The binder covers a small patch of a transcriptional regulator from Verrucomicrobiae: the positively charged end of one helix, the loop that follows, one side of the next helix and the tip of a more distant one. The binder is an antibody Fv, with residues numbered sequentially along each chain.

Target sequence: MNLEELGQALRHRRKVAKITQADLADLSGLSVHTLSDLESGKGNPTFEVLAKLCASMGLDIQLVPRAPGAELNE

Starting heavy and light chains: VH: EVQLVESGGGLVQPGGSLRLSCAASGFTISDYQIHWVRQAPGKGLEWVASIIPLLGYTYYADSVKGRFTISADTSKNTAYLQMNSLRAEDTAVYYCARVELDEENDNIQLYAYWGQGTLVTVSS VL: DIQMTQSPSSLSASVGDRVTITCRASQSIGNRLAWYQQKPGKAPKLLIYSASSLQSGVPSRFSGSRSGTDFTLTISSLQPEDFATYYCQQSLMSPRGITFGQGTKVEIK

Predicted starting complex, target first:
Amino acid sequence: MNLEELGQALRHRRKVAKITQADLADLSGLSVHTLSDLESGKGNPTFEVLAKLCASMGLDIQLVPRAPGAELNE
Amino acid sequence: EVQLVESGGGLVQPGGSLRLSCAASGFTISDYQIHWVRQAPGKGLEWVASIIPLLGYTYYADSVKGRFTISADTSKNTAYLQMNSLRAEDTAVYYCARVELDEENDNIQLYAYWGQGTLVTVSS
Amino acid sequence: DIQMTQSPSSLSASVGDRVTITCRASQSIGNRLAWYQQKPGKAPKLLIYSASSLQSGVPSRFSGSRSGTDFTLTISSLQPEDFATYYCQQSLMSPRGITFGQGTKVEIK
């Protein structure tokens, strides 16, 4: 998963919940600018930023082992 | 067809409790927010409580905070309003409504779908 | 809390009249304002969202406008089915802190 795919997934979950970026900024303690950049695949979020955002949307961050022989994303 | 149907209204004494239900059909409630809005007889509209079922966040008007609890059961596609320590001023028709996002990306909340309402009367 | 001061509280008008209803917000709310129509015994019906956008299925005789914190609902030519109570609603801090105007009853003259 790269930043663009991550941003699209986060935007999708937000839209399913029917909340605005402003709502999510309030819930997560992040700025609307930070959320807009992240959802569009821009920026370089710290782990703290990503953790706050995921927690606000009921998401966990997990390390998932790859199957033997699976291709690595860059 | 999108529908919201409120139930559970009735006559209750001050200090009593009542649970309202908002049964949704034609959509999945975890894909939306559900709000409760009330209207006292002959009076205007008052927002009471909100829930974002997917995320589990709840919000309350100051007039009901600590006495009312909004919840959702996604397996039953139903939202609830548990009303405790009821007072005469809680007498109203209670509506549930589905929140829409503004499609022009202003992200403005609006109520395009409402239930028919259920009457709660708090009286000795 | 953001207070919505709606005026007038009631008005009398004839079919064909131009009707104007106003709401003033106690602070800036941008375009986060909606207008609703309510008939006795019925739930409110959404007319206008984002201050000036017409909801699907609502007749074009309804329009909304904004000047700063002042918002206006206009009915260009009142029809018999338009006799109802009208409410404005702000949603600046949604999903919380939603407030409505006190309502304007539009009656047959």

At the start, heavy CDR-H1 gathers around target Lys18, while CDR-H2 lies across a greasy strip including target Val16, Ala17, Ile19, Leu27 and Met57. CDR-H3 reaches target Lys18 and Thr20, and light Arg96 forms a salt bridge with target Asp26. All structures and effects on binding here are computed, not measured, and may be mistaken.

## Step 1: heavy 55, light 95

Heavy p.Leu55Thr changes a leucine resting on target Ala17 and Met57, and light p.Pro95His replaces a proline that grazes target Asp23. The pair is predicted to weaken binding sharply and is dropped. No reliable bound pose emerges. Threonine may be too short and polar for this greasy spot, though the histidine could also be responsible.

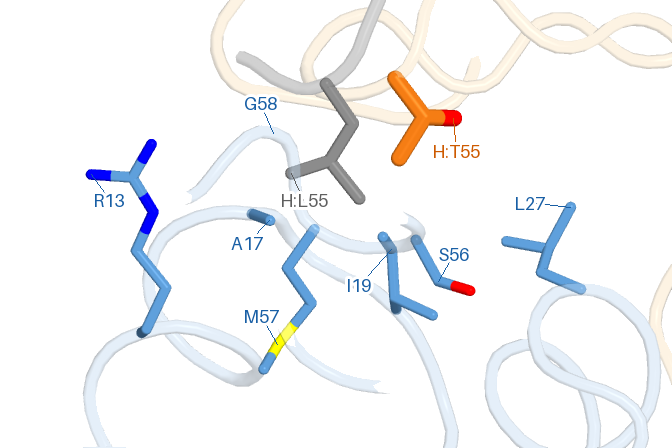
Heavy p.Leu55Thr near target Ala17 and Met57, with the old side chain gray, the new one orange and target residues blue. In every panel, a dashed line is a polar contact in that particular model; the text counts only contacts that most of the models share.

## Step 2: heavy 99, 105 and 110

Heavy p.Val99Leu, p.Asn105Asp and p.Leu110Phe alter CDR-H3 residues that have no lasting contact with the target. The trio ranks better and becomes the working design. The new residues make no steady contact either, so any benefit is probably indirect. Larger side chains might brace the loop, and aspartate might suit the positive target helix, but their contributions cannot be separated.

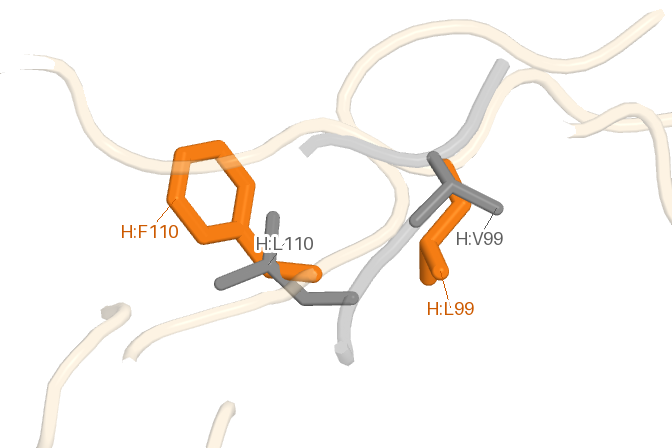
Heavy p.Val99Leu and p.Leu110Phe, with no target residue near enough to draw.

## Step 3: heavy 32, light 94

Heavy p.Tyr32Phe removes the hydroxyl from a ring lying against target Lys18. Light p.Ser94Asn replaces a hydrogen-bond partner of target Asp23. The ranking hardly moves, and neither is kept. Phenylalanine still rests on Lys18, suggesting that the ring matters more than its hydroxyl. Asparagine only brushes Asp23, while heavy Leu101 leaves target Ile19 and heavy Asp106 loses its backbone hydrogen bond to target Arg14.

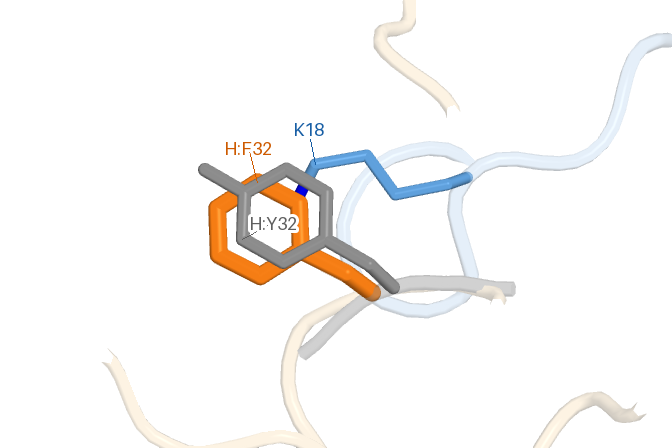
Heavy p.Tyr32Phe beside target Lys18.

## Step 4: heavy 57, light 94

Light p.Ser94Asn returns, again replacing the serine bonded to target Asp23, now with heavy p.Tyr57Asp. That tyrosine leans on target Leu27 and hydrogen-bonds to the backbone of target Ser56. This combination is expected to reduce affinity and is set aside. Aspartate holds neither contact. Since the asparagine appeared harmless in step 3, losing the tyrosine's reach and nonpolar surface is the likelier cause.

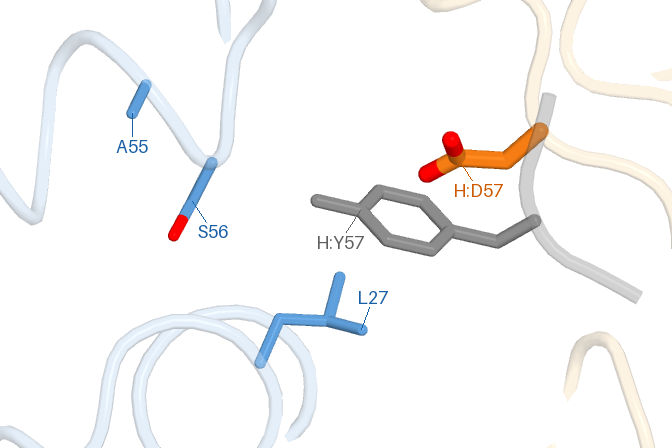
Heavy p.Tyr57Asp near target Leu27, Ala55 and Ser56.

## Step 5: heavy 54, 55 and 109

Heavy p.Leu54Tyr and p.Leu55Phe put rings in place of the leucines covering target Val16, Ala17 and Met57. Heavy p.Gln109Lys replaces a glutamine that sits on target Thr20 and hydrogen-bonds to target Asp23 and the Lys18 backbone. The result ranks far worse and is discarded. The model finds no convincing way to dock it. The rings may crowd the strip, and lysine cannot reproduce the bonding of an amide.

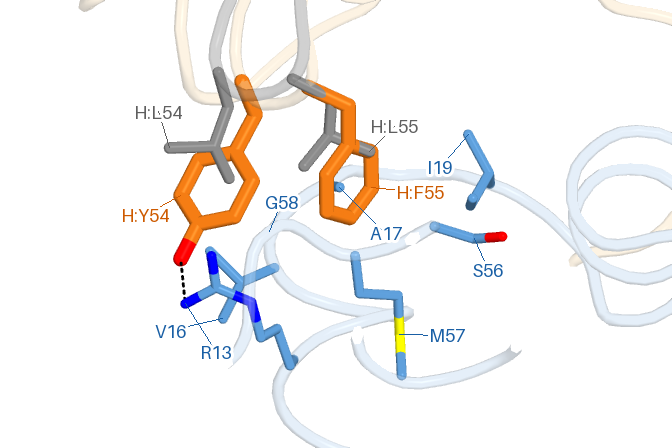
Heavy p.Leu54Tyr and p.Leu55Phe near target Val16, Ala17 and Met57.

## Step 6: heavy 54, 55 and 106

The same leucines, over target Val16, Ala17 and Met57, undergo heavy p.Leu54Ile and p.Leu55Gly. Heavy p.Asp106Gly removes an aspartate that forms salt bridges with target Arg11 and Arg14 and touches target Lys15. Predicted binding weakens greatly, so the working design stands. Again the pose is uncertain. The glycines strip away both nonpolar surface and charge, and may also loosen their loops.

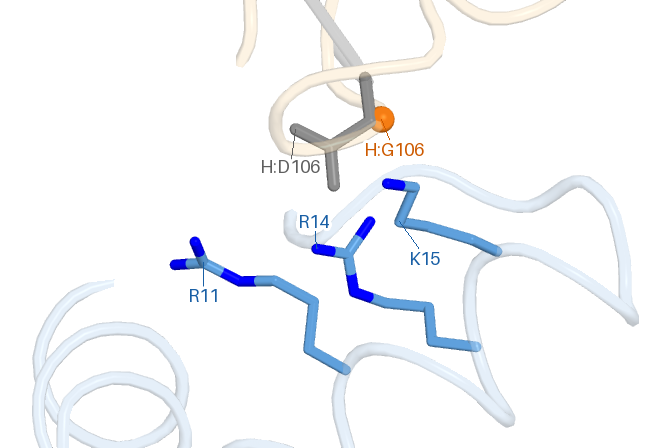
Heavy p.Asp106Gly beside target Arg11, Arg14 and Lys15.

## Step 7: heavy 99 and 105, light 93

Heavy p.Leu99Val and p.Asp105Asn undo part of step 2, at positions without steady target contact. Light p.Met93Phe replaces a methionine skimming target Asp23 and Asp26. This version ranks much worse and goes no further. With no dependable pose, the cause is unclear: a bulky ring may fit poorly beside the acidic residues, or the reversions may unsettle CDR-H3.

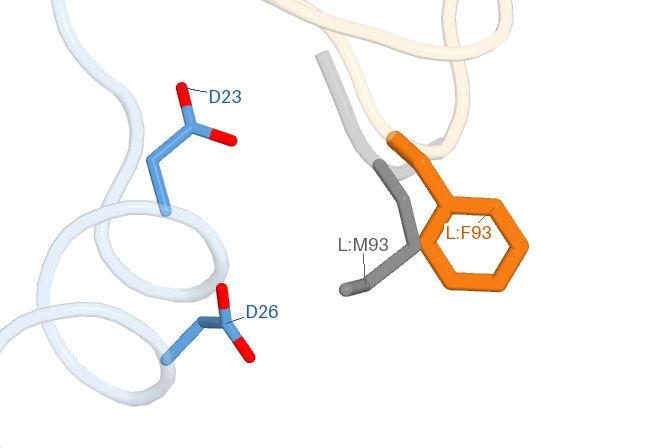
Light p.Met93Phe near target Asp23 and Asp26.

## Step 8: heavy 31, 106 and 109, light 93

Heavy p.Asp31Trp changes a residue whose backbone bonds to target Lys18, and heavy p.Asp106Glu lengthens the partner of target Arg11 and Arg14. Heavy p.Gln109Arg replaces the glutamine spanning target Lys18, Thr20 and Asp23, and light p.Met93Arg the methionine near target Asp23 and Asp26. Together they are expected to reduce affinity substantially, and none is kept.

Salt bridges do form: Glu106 with target Arg14 and Lys15, Arg109 with Asp23, and Arg93 with Asp26. Trp31 settles on target Val16. However, the Arg11 bridge and the hydrogen bonds to Lys18 from positions 31 and 109 disappear. Exposed charge pairs seem a poor trade for that fit.

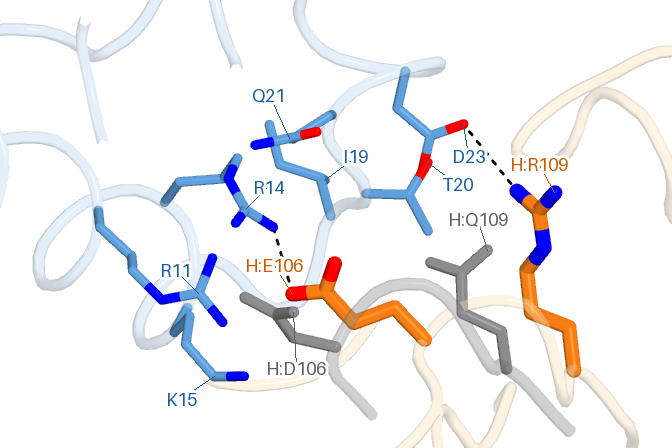
Heavy p.Asp106Glu and p.Gln109Arg among target Arg11, Arg14, Lys15, Thr20 and Asp23.

## Step 9: heavy 101, 103 and 109, light 94

Heavy p.Leu101Ile reshapes a contact with target Lys15, Lys18 and Ile19, and heavy p.Glu103Gln neutralizes a residue grazing Lys15. Heavy p.Gln109Tyr and light p.Ser94Arg both replace hydrogen-bond partners of target Asp23. The set ranks far worse and is abandoned. Ile101 misses Lys15, Tyr109 keeps only the packing on target Thr20, and Arg94 merely brushes target Ala22. Lost hydrogen bonds around the target loop plausibly contribute.

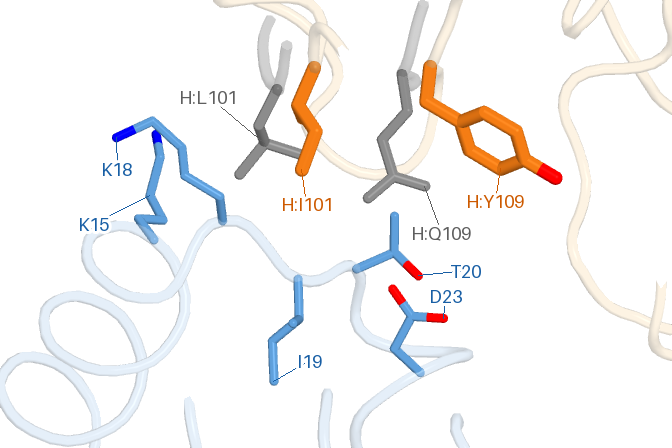
Heavy p.Gln109Tyr and p.Leu101Ile near target Lys15, Lys18, Thr20 and Asp23.

## Step 10: heavy 32 and 106

Heavy p.Tyr32Ala removes the ring against target Lys18, while heavy p.Asp106Thr removes the charge facing target Arg11 and Arg14. The prediction is weaker binding, and both are left behind. Alanine scarcely reaches Lys18, and threonine offers Arg14 a hydrogen bond but no salt bridge. Heavy Asp31 and Gln109 also lose bonds to target Lys18 and Asp23, respectively. Either mutation could account for the decline.

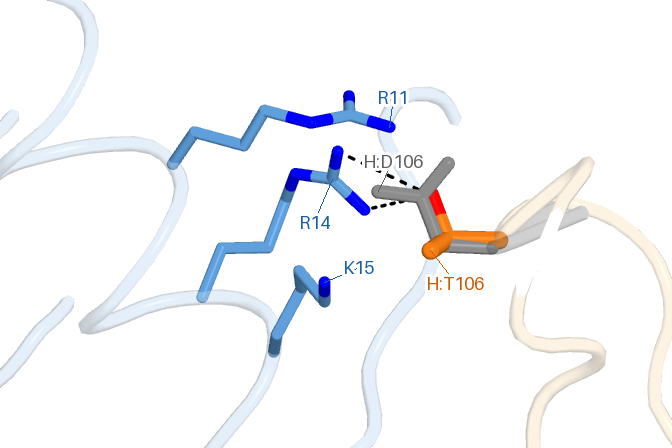
Heavy p.Asp106Thr beside target Arg11, Arg14 and Lys15.

## Step 11: heavy 29 and 109, light 32 and 93

Heavy p.Ile29Phe and light p.Arg32Ser change residues with no steady target contact. Heavy p.Gln109Asn shortens the amide bonded to target Lys18 and Asp23, and light p.Met93Gly trims the methionine near target Asp23 and Asp26. The variant ranks worse and is not retained. Asn109 only grazes target Thr20, probably being too short to make glutamine's bonds. Gly93 brushes Asp23, and the other two remain uninvolved.

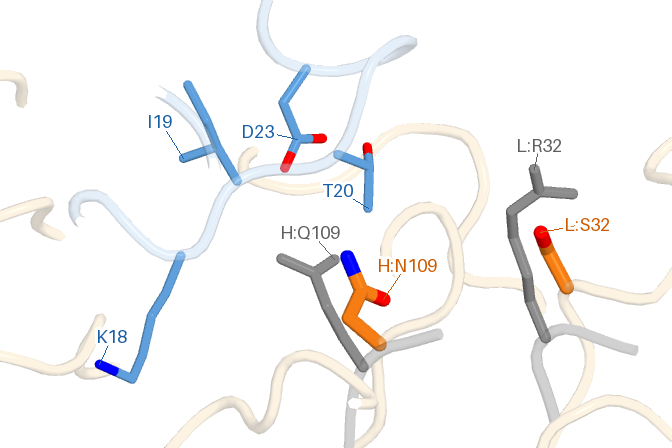
Heavy p.Gln109Asn and light p.Arg32Ser, with target Lys18, Ile19, Thr20 and Asp23.

## Step 12: light 93 and 95

Light p.Met93Gly again removes the methionine skimming target Asp23 and Asp26, this time with light p.Pro95Ala, at a proline now resting on Asp23. Predicted affinity is essentially unchanged, and the working design stays. The backbones of Gly93 and Ala95 bond to target Thr20 and Asp23, respectively, and heavy Asn107 engages target Gln21. Heavy Gln109 loses its bond to the target Lys18 backbone, so gains and losses may cancel.

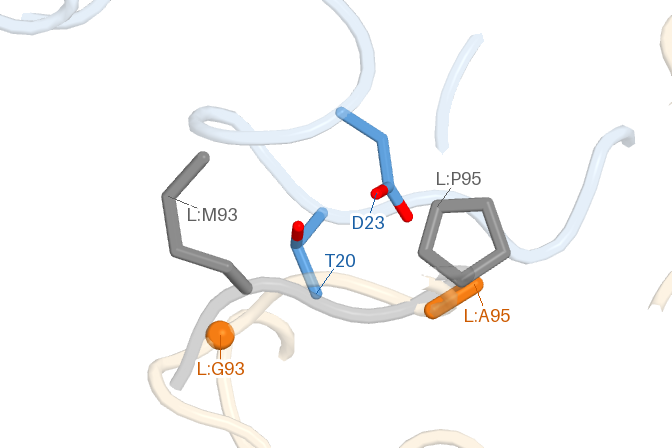
Light p.Met93Gly and p.Pro95Ala near target Thr20 and Asp23, with the old binder laid onto the new pose.

## Step 13: heavy 53, light 53

Heavy p.Pro53Thr and light p.Ser53Thr alter residues that make no sustained contact with the target. They are expected to enhance affinity, and both join the working design. Neither threonine engages the target, but heavy Ile52 gains packing on target Ile19, while heavy Asp106 loses its backbone bond to target Arg14. Removing proline may let CDR-H2 settle, although the same Ile52 contact also appears in poorer variants and cannot explain the gain alone.

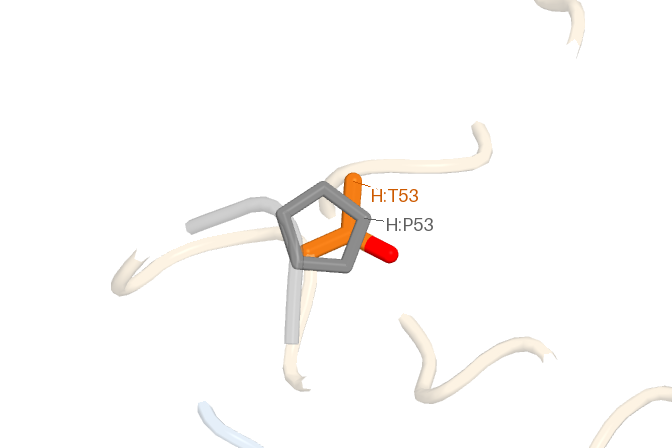
Heavy p.Pro53Thr, with no target residue close enough to show.

## Step 14: heavy 31 and 112

Heavy p.Asp31Glu lengthens the residue whose backbone bonds to target Lys18, and heavy p.Ala112Gly trims one with no steady target contact. The design ranks about the same, so neither is adopted here. Glu31 keeps the bond, as one would expect of a main-chain interaction, and Gly112 adds no contact.

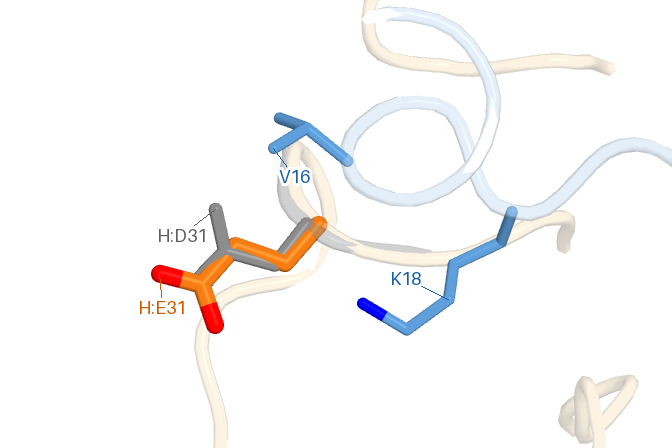
Heavy p.Asp31Glu near target Val16 and Lys18.

## Step 15: heavy 29, 31 and 112, light 96

Heavy p.Asp31Glu, at the Lys18 contact on the target, returns with heavy p.Ala112Gly and p.Ile29Phe, both at noncontacting positions. Light p.Arg96Pro removes the salt bridge to target Asp26. The combination is predicted to strengthen binding, and all four are carried forward.

Pro96 makes no steady contact, but Glu31 now also rests on target Val16. Heavy Asn107 bonds to the side chain and backbone of target Gln21, and heavy Asp106 regains its backbone bond to target Arg14, though heavy Leu101 leaves target Ile19. Given step 14, Phe29 or Pro96 probably contributes, perhaps by adjusting loop shape.

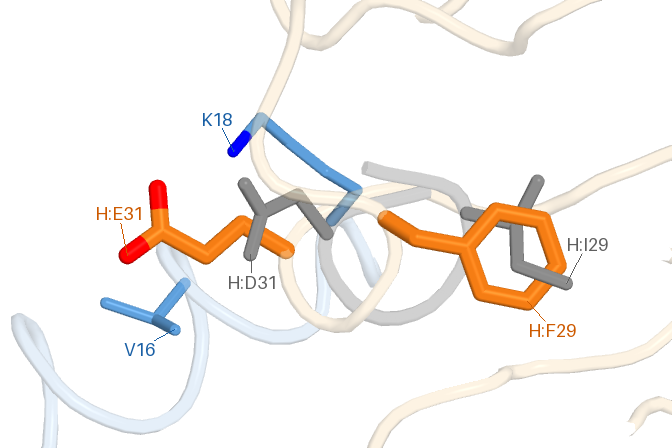
Heavy p.Asp31Glu and p.Ile29Phe, with target Val16 and Lys18.

## Step 16: heavy 31 and 109, light 94

Heavy p.Glu31Asp shortens the residue touching target Val16 and Lys18. Heavy p.Gln109Ile replaces the glutamine bonded to target Lys18 and Asp23, and light p.Ser94Pro changes a serine lying against Asp23. The outcome ranks worse, and the mutations are dropped. Pro94 packs against target Ala22 and Asp23, but Asp31 loses Val16 and Ile109 hardly reaches target Thr20. Isoleucine's inability to make side-chain hydrogen bonds is a likely factor.

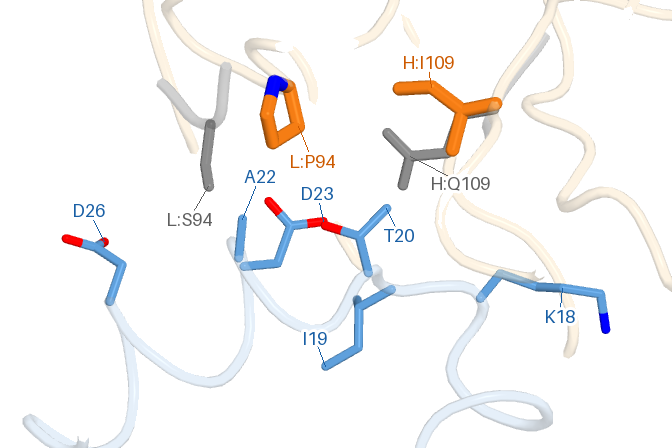
Light p.Ser94Pro and heavy p.Gln109Ile near target Lys18, Thr20, Ala22 and Asp23.

## What this target wants

The best design comes from step 15 and combines the mutations of steps 2, 13 and 15. It ranks far better than the start, with a confidently modelled interface.

Final heavy and light chains: VH: EVQLVESGGGLVQPGGSLRLSCAASGFTFSEYQIHWVRQAPGKGLEWVASIITLLGYTYYADSVKGRFTISADTSKNTAYLQMNSLRAEDTAVYYCARLELDEEDDNIQFYGYWGQGTLVTVSS VL: DIQMTQSPSSLSASVGDRVTITCRASQSIGNRLAWYQQKPGKAPKLLIYSASTLQSGVPSRFSGSRSGTDFTLTISSLQPEDFATYYCQQSLMSPPGITFGQGTKVEIK

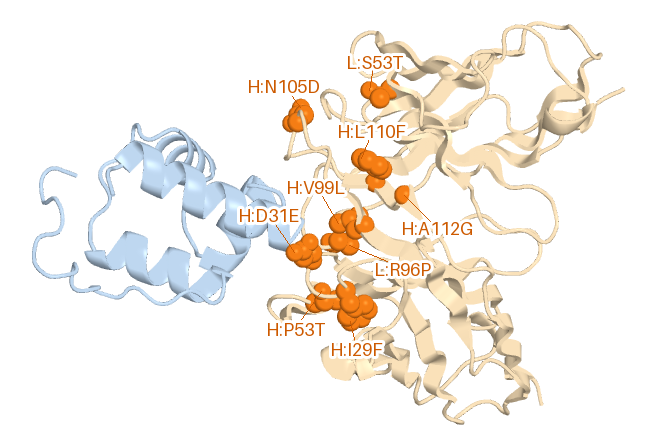
The whole final complex, with the target pale blue, the binder pale orange and side chains that differ from the start as orange spheres.

Because mutations came in groups, these preferences are inferences. On the greasy strip, the predictions favor heavy Ile52 against target Ile19, leucines at heavy 54 and 55 over target Val16, Ala17 and Met57, and heavy Tyr57 reaching target Leu27 and Ser56. Around target Lys18, they favor a ring at heavy 32, leucine at heavy 101, and hydrogen bonds from heavy Gln33 and the backbone of heavy 31.

In CDR-H3, acids suit the positive helix, with heavy Asp106 facing target Arg11 and Arg14 and heavy Glu103 facing target Lys15. Amides suit the stretch beyond it: heavy Asn107 at target Gln21, and heavy Gln109 spanning target Lys18, Thr20 and Asp23.

Avoid resizing heavy Leu55 or replacing heavy Tyr57, Asp106 or Gln109, since every variant that does so ranks worse. Adding positive charges near target Asp23 and Asp26 brings no predicted gain in the combinations tried, and the original Asp26 salt bridge appears dispensable. The predictions favor keeping the central contacts and varying the loop residues around them.